Changing a nanobody against TsaE, round by round

The target is the tRNA threonylcarbamoyladenosine biosynthesis protein TsaE from Rhodobacterales: MANSRTVQFDSPEQTAIYAAKLANNLAAEDIILLNGNVGAGKSYFCRALIQSVLQFEEDIPSPTFTLVQQYDTEIGELWHADLYRLSDPSEVIELGLLDAIESATILIEWPDQITDFLPNSALNINISASGHETRVFHFSWTNKKWDEKLPGHE

The starting binder is a 122-residue nanobody: QVQLQESGGGLVQPGGSLTLSCAASGYTELILGIGWFRQAPGKENEGVAAINVFRGSTTYADSVKGRFTISRDNAKDTVYLRMNSLKPEDTAIYYCASKILDYRTITSKTYWGQGTQVTVSS

A model of the two together, with the target as the first chain:
């Protein structure tokens, strides 16, 4: 059965807190797909999530030009992909993104070109702006694991 | 802006106990983790114990495992280090450290307290 939830965050702080709570429930084989217009907050959410579980202080660069960045985190291996500039799905396949599913948590911005290659267990997030600092997150999933992994809005 | 204040240090006999506390204040950022480090005279800084504020998971140095317990008061942003069965080699300045996320820049930094002296001596 398909499930969905819509959450409004009225500030960047609320978004970052939610990202940190979610991050700490993630594990290998967890995939999060992020959609939304440029500037909606996909990269902000991903960077907050990653920073909350990093073992070492480091900058989290956007992977827009490199396609994929890999991190060793307190929750295991994490891959962050930004496919905005992807010209051919084979580029991410050659980088091993699909092979990493079994061993890593994976965050994918702009997933449309490769959605057909991904398991149905992924969490889908659509982000839209509703004001200067207000963001609306629409979460959707079919795998029951997300019933427990998604934090309450609070 | 961020201030960490340790308390609870002092002089204790071998086999005794102390509880250190660390209170975080003056911040607008998100606390990710809090830990204790110590430095004995002439030695390098050593990690002692840490707690992740979201998972609640704890880690300990081998030298203190089974004797020290770290815990957090979720309501007060205060972390405690309960030290039991203290030995002379536990004598050190104990520092609280906190990993904090700045939600505006999405960067994390480690902030340190001023330290509190623990002396284990007969």
């Amino acid at each position: 059965m398909a499930n969905s939830r819509t959450v409004q965050f009225d500030s960047p702080e609320q978004t970052a807190i939610y990202a940190a709570k979610l991050a700490n429930n993630l594990a290998a084989e967890d995939i999060i797909l992020l959609n939304g217009n440029v500037g909606a907050g996909k990269s902000y959410f991903c960077r907050a999530l990653i920073q909350s579980v990093l073992q070492f202080e480091e900058d989290i660069p956007s992977p827009t030009f490199t396609l994929v960045q890999q991190y060793d985190t307190e929750i295991g291996e994490l891959w962050h992909a930004d496919l905005y500039r992807l010209s051919d799905p084979s580029e991410v396949i050659e980088l091993g993104l699909l092979d990493a599913i079994e061993s890593a948590t994976i965050l994918i911005e702009w997933p449309d070109q490769i959605t057909d290659f991904l398991p149905n267990s992924a969490l889908n997030i659509n982000i839209s702006a509703s004001g200067h600092e207000t963001r609306v997150f629409h979460f959707s999933w079919t795998n029951k694991k997300w019933d427990e992994k998604l934090p309450g809005h609070e | 802006q961020v201030q960490l204040q340790e308390s609870g240090g002092g002089l204790v006999q071998p086999g005794g106990s102390l509880t250190l506390s660390c209170a975080a204040s003056g911040y607008t950022e998100l606390i990710l983790g809090i830990g204790w480090f110590r430095q004995a005279p002439g030695k390098e800084n050593e990690g002692v114990a840490a707690i992740n504020v979201f998972r609640g998971s704890t880690t300990y140095a081998d030298s203190v495992k089974g004797r020290f317990t770290i815990s957090r008061d979720n309501a007060k942003d205060t972390v405690y280090l309960r030290m039991n069965s203290l030995k002379p080699e536990d004598t050190a300045i104990y520092y609280c450290a906190s990993k904090i996320l700045d939600y505006r820049t999405i960067t994390s930094k480690t902030y340190w307290g001023q330290g509190t002296q623990v002396t284990v001596s007969s």

The site spans helical target residues within P12 to N24 and Y44 to V53, the following loop from L54 to S62, and E74 and I75. At the start, the binder's CDR1 touches target I17 and S52, CDR2 meets A20, K21, N24 and E74, and CDR3 runs from P12 across the Y44 helix. Numbering is sequential along each chain, with no antibody scheme.

Every structure and effect on binding here is computed, not measured. Each round changes binder residues in the working design, the best so far, and is compared with it.

Should N52->S make the binder bind worse? Prediction: no, about the same.

In CDR2, N52 hydrogen-bonds to target E74. The shorter serine loses that bond and only grazes target N24, which suggests the bond contributes little here. The working design keeps asparagine.

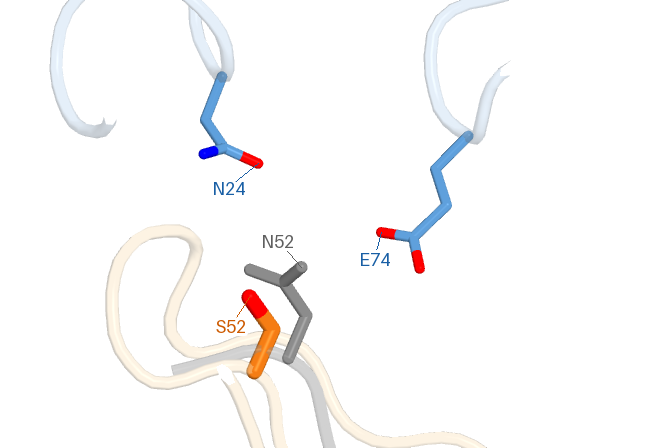
N52->S near target N24 and E74, with the old side chain gray, the new one orange and target residues blue. The close-ups each come from a single predicted structure, whose polar contacts are dashed; the text counts only contacts that most of the models share.

Does L30->S/Y103->T compromise binding? Prediction: yes, binding is weaker.

L30 in CDR1 rests on target I17, while serine finds no lasting contact. In CDR3, threonine keeps Y103's contact with target E13 and its backbone bond to Y44, but lets go of P12. Both changes shrink nonpolar surface, so either could be responsible, and neither is kept.

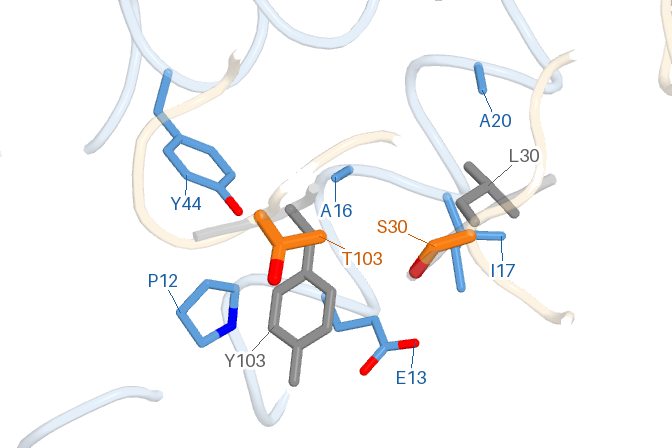
L30->S/Y103->T with target P12, E13, I17 and Y44.

Does L32->F/S108->V lose or gain affinity? Prediction: it loses a great deal.

L32 in CDR1 lies against target S52, and S108 in CDR3 hydrogen-bonds to target Q51. Phenylalanine may be too bulky, and valine has no hydroxyl to offer, but the variant has no reliable modelled pose in which to check either idea. The pair is dropped.

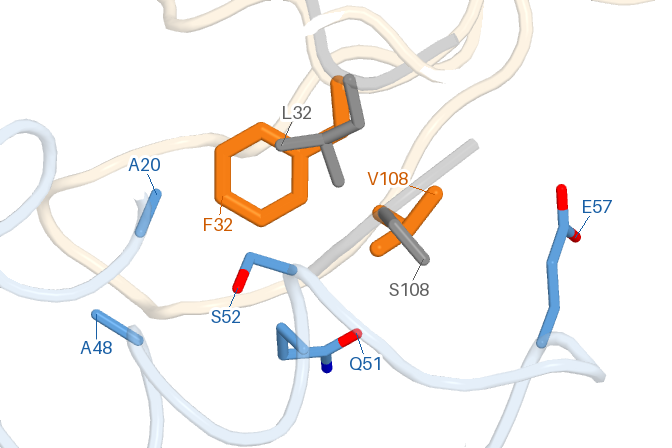
L32->F/S108->V with target A48, Q51 and S52.

Would swapping in R55->G improve the working design? Prediction: yes, a large improvement.

R55 in CDR2 leans on target N24 and forms a salt bridge with E74. Glycine gives up the bridge and hardly reaches N24, which binder F54 also leaves. However, binder N52 gains a hydrogen bond to the backbone of target S52, and binder I106 a backbone bond to target R47. Less bulk, or glycine's flexibility, plausibly lets the loops seat better. This becomes the working design.

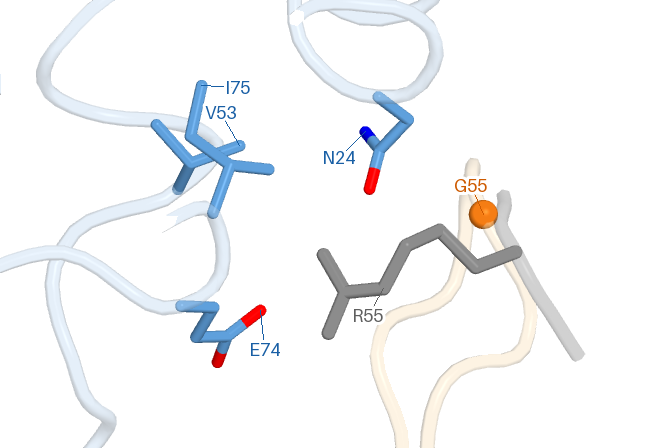
R55->G with target N24, V53, E74 and I75.

What should we expect from F54->Y? Prediction: roughly unchanged binding.

The CDR2 ring sits on target A20 and K21 either way, and tyrosine also reaches I17. The shared aromatic ring seems to do the work, with little benefit from a hydroxyl. F54 stays.

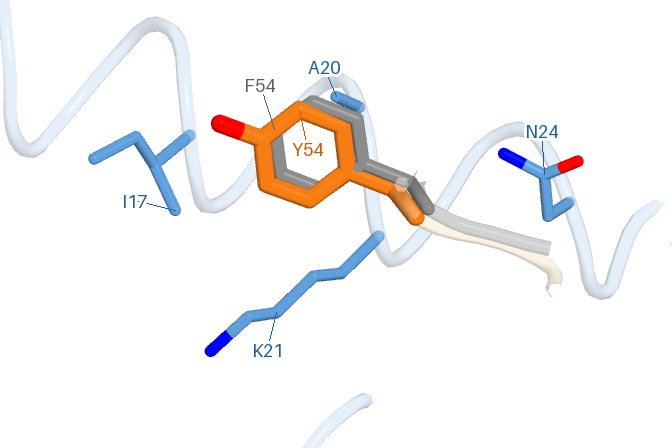
F54->Y with target I17, A20, K21 and N24.

Should L32->S/G33->V bind worse than the working design? Prediction: yes, far worse.

L32 now covers target Q51 and S52, whereas serine retains only S52. Next door in CDR1, valine presses on target F56, which glycine only skims. Lost leucine packing may outweigh that gain, or the branched valine may fit poorly. Both changes are set aside.

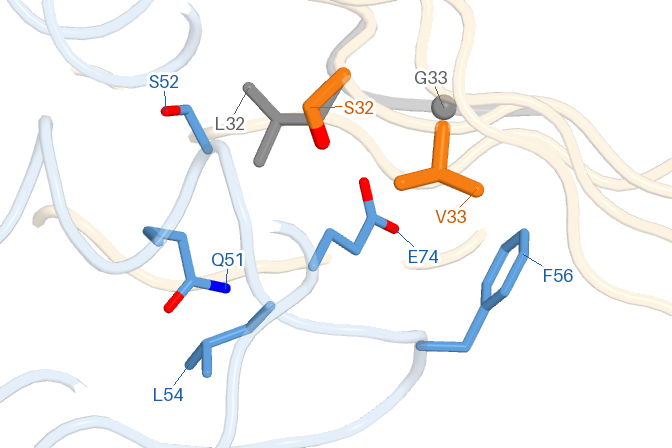
L32->S/G33->V with target Q51, S52 and F56.

Does G35->R/I106->V compromise binding? Prediction: yes, it weakens it.

In CDR1, arginine replaces a glycine that hardly meets target F56, and bonds to the backbone of target Q55. In CDR3, valine keeps I106's packing on target Y44, R47 and A48 but loses the backbone bond to R47. Binder F37 and K99 come off target F56, and binder R104 loses its salt bridge to target E133. Arginine may crowd the F56 region, though the valine could also matter. Neither is kept.

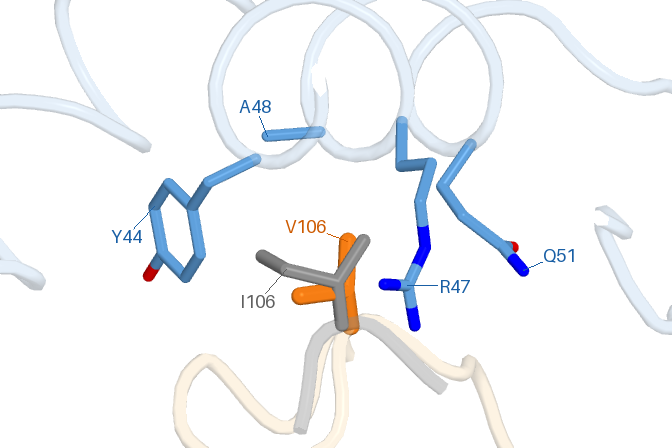
I106->V with target Y44, R47, A48 and Q51.

Does G33->M/S57->R lose or gain affinity? Prediction: it gains.

Both old residues make only glancing contact. Methionine extends from CDR1 onto target V53, F56 and E74, while arginine in CDR2 hydrogen-bonds to target N24 and forms a salt bridge with E74. Binder K99 gains a bond to the backbone of target Q55, although binder S108 loses its bond to target Q51. A flexible nonpolar chain suits the greasy patch and a positive charge suits the glutamate, so either may help. Both join the working design.

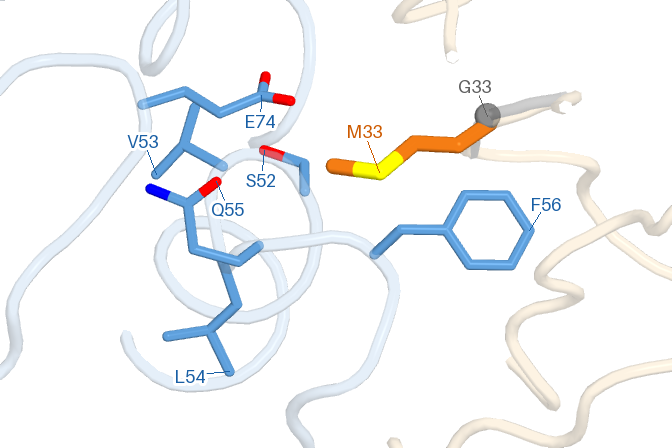
G33->M with target V53, Q55, F56 and E74.

Would swapping in S98->A improve the working design? Prediction: no, it is a lateral move.

Serine and alanine at this CDR3 position both just brush target F56, so the hydroxyl appears dispensable. The working design is unchanged.

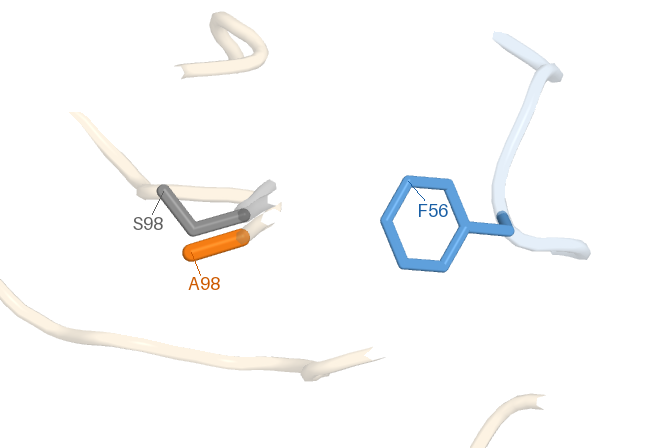
S98->A beside target F56.

What should we expect from M33->R/N52->W? Prediction: much weaker binding.

Arginine trades methionine's packing for a salt bridge with target E74. Tryptophan still bonds to E74 but loses N52's bond to the backbone of target S52. Binder F37 and A97 also leave target F56. New contacts appear elsewhere, but apparently cannot make up for uncovering that ring. The pair is dropped.

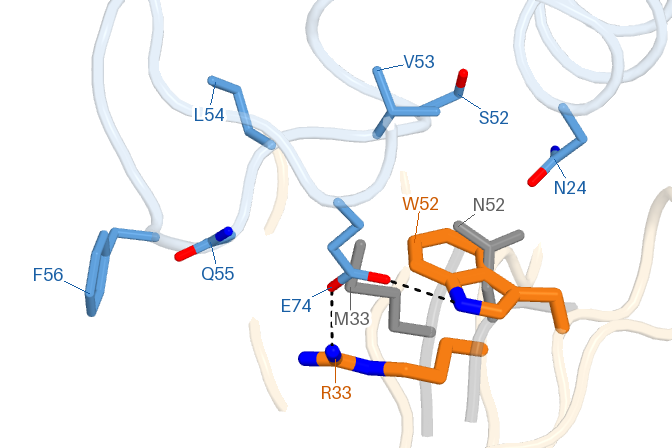
M33->R/N52->W with target S52, V53, F56 and E74.

Should M33->R/G55->R bind worse than the working design? Prediction: yes, far worse.

This time R33 lies on target Q55 and F56, bonds to the backbone of S52 and L54, and pairs with E74, while losing V53. Binder R55 returns to target N24 and bonds to N25. These plentiful contacts do not explain the outcome. Burying charge at 33 may be costly, but restoring R55 also undoes an earlier predicted gain. M33 and G55 stay.

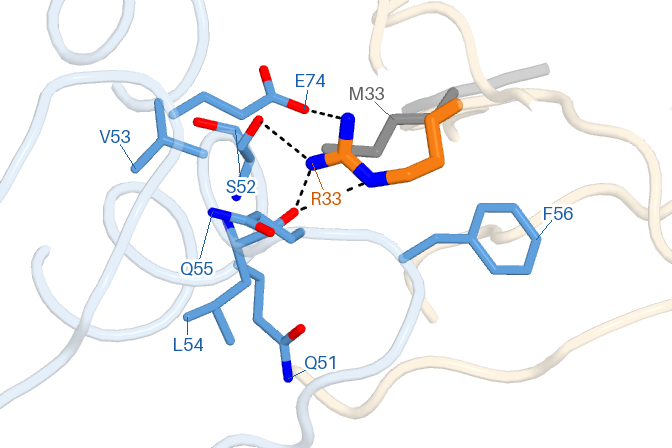
M33->R with target S52, L54, Q55, F56 and E74.

Does T107->R compromise binding? Prediction: no, it strengthens it.

T107 in CDR3 scarcely reaches target Q51. Arginine lies along target D59, forms a salt bridge with it and hydrogen-bonds to the backbone of I60, while binder M33 picks up target Q55. A long, positive side chain seems well matched to this acidic loop. R107 enters the working design.

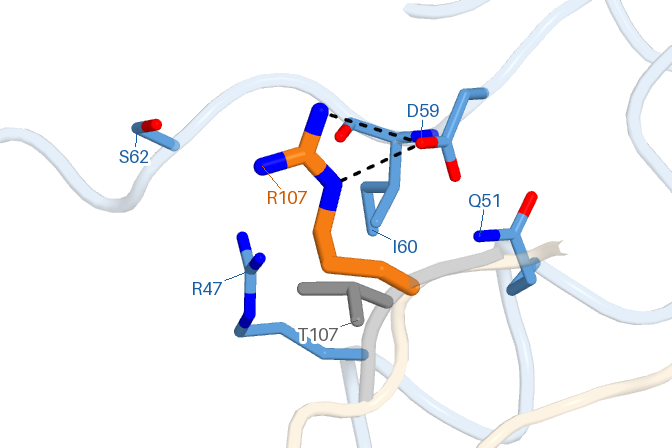
T107->R with target Q51, D59 and I60.

Does L32->G/A97->W lose or gain affinity? Prediction: it loses heavily.

Glycine abandons L32's hold on target Q51 and S52. At the base of CDR3, A97 touches target F56, yet the much larger tryptophan makes no stable target contact. Binder M33 also loses F56, and binder R57 its bond to target N24. A cavity at one position and crowding at the other could each contribute. Neither change is kept.

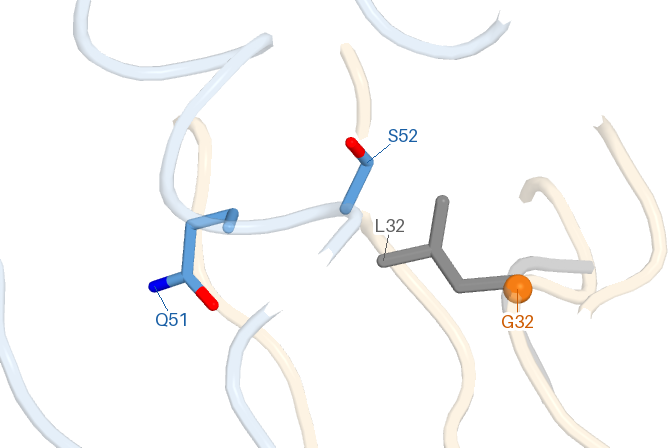
L32->G with target Q51 and S52.

Would swapping in T28->I improve the working design? Prediction: no, it is a setback.

Neither residue at this CDR1 position touches the target consistently, so the contacts offer no explanation. An effect on loop shape is only a guess. T28 stays.

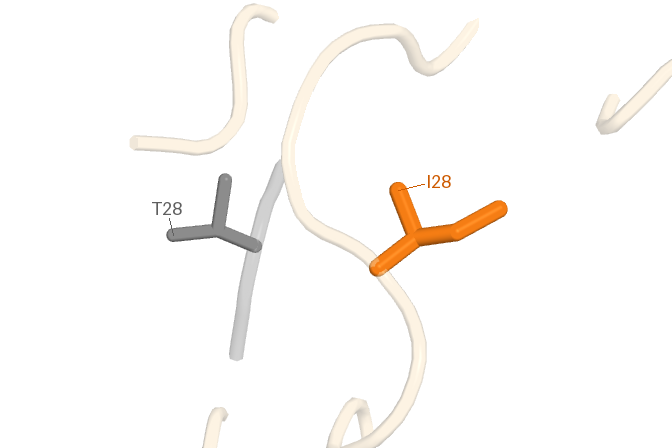
T28->I, with the old binder laid onto the new pose and no target residue close enough to draw.

What should we expect from R57->Y/S108->D? Prediction: much weaker binding.

Tyrosine keeps R57's contact with target I75 but loses N24 and E74. Binder S108 by now hydrogen-bonds to target D59, and aspartate loses that connection, only brushing Q51. Binder R107 also loses its packing on target D59 and its bond to I60. Repulsion between the aspartates is plausible, but its share cannot be separated from the loss of R57. The pair is dropped.

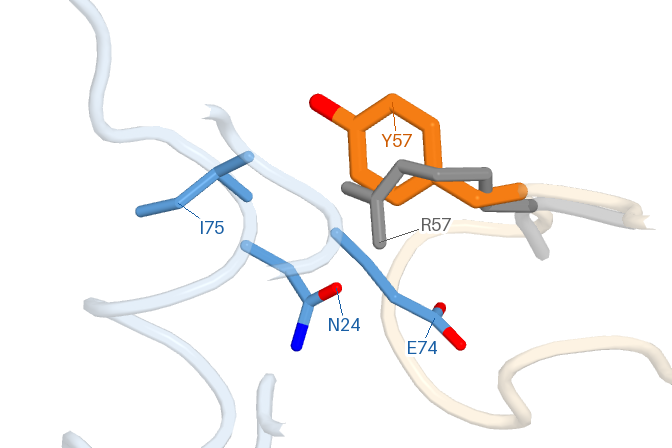
R57->Y with target N24, E74 and I75.

The best design overall carries G33->M/R55->G/S57->R/T107->R. It has a confidently modelled interface and is predicted to bind far better than the start.

Its sequence is: QVQLQESGGGLVQPGGSLTLSCAASGYTELILMIGWFRQAPGKENEGVAAINVFGGRTTYADSVKGRFTISRDNAKDTVYLRMNSLKPEDTAIYYCASKILDYRTIRSKTYWGQGTQVTVSS

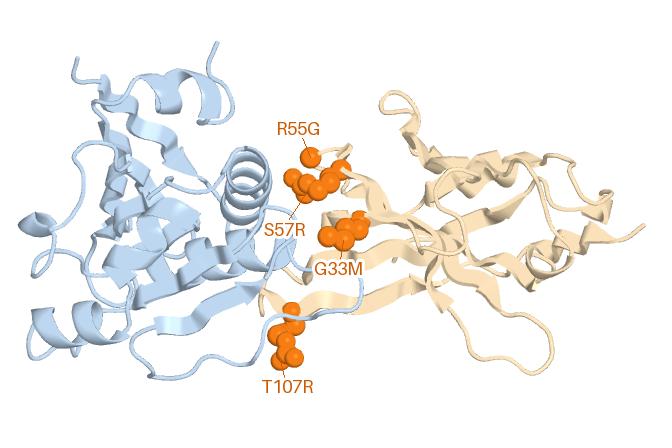
The final complex, with the target pale blue, the binder pale orange and side chains that differ from the start as orange spheres.

For this target, the predictions favor nonpolar cover over target F56, supplied by binder M33, framework F37, A97 and the long chain of K99. Along the target's helices, they favor keeping binder L30, L32, Y103 and I106, with phenylalanine or tyrosine at 54. Every variant lacking L32 is predicted to be far worse, though each carries a second change.

Around that core, the predictions favor arginine at binder 107 facing target D59, a small polar serine beside it at 108, and glycine at 55. Arginine at 57, facing target N24 and E74, is favored together with M33. The clearest things to avoid are arginine at 55 and isoleucine at 28. Paired changes also caution against arginine at 33 or 35, tryptophan at 52 or 97, and an acid at 108. A salt bridge alone does not ensure a predicted gain, and charge appears to help most where it leaves the surrounding packing intact.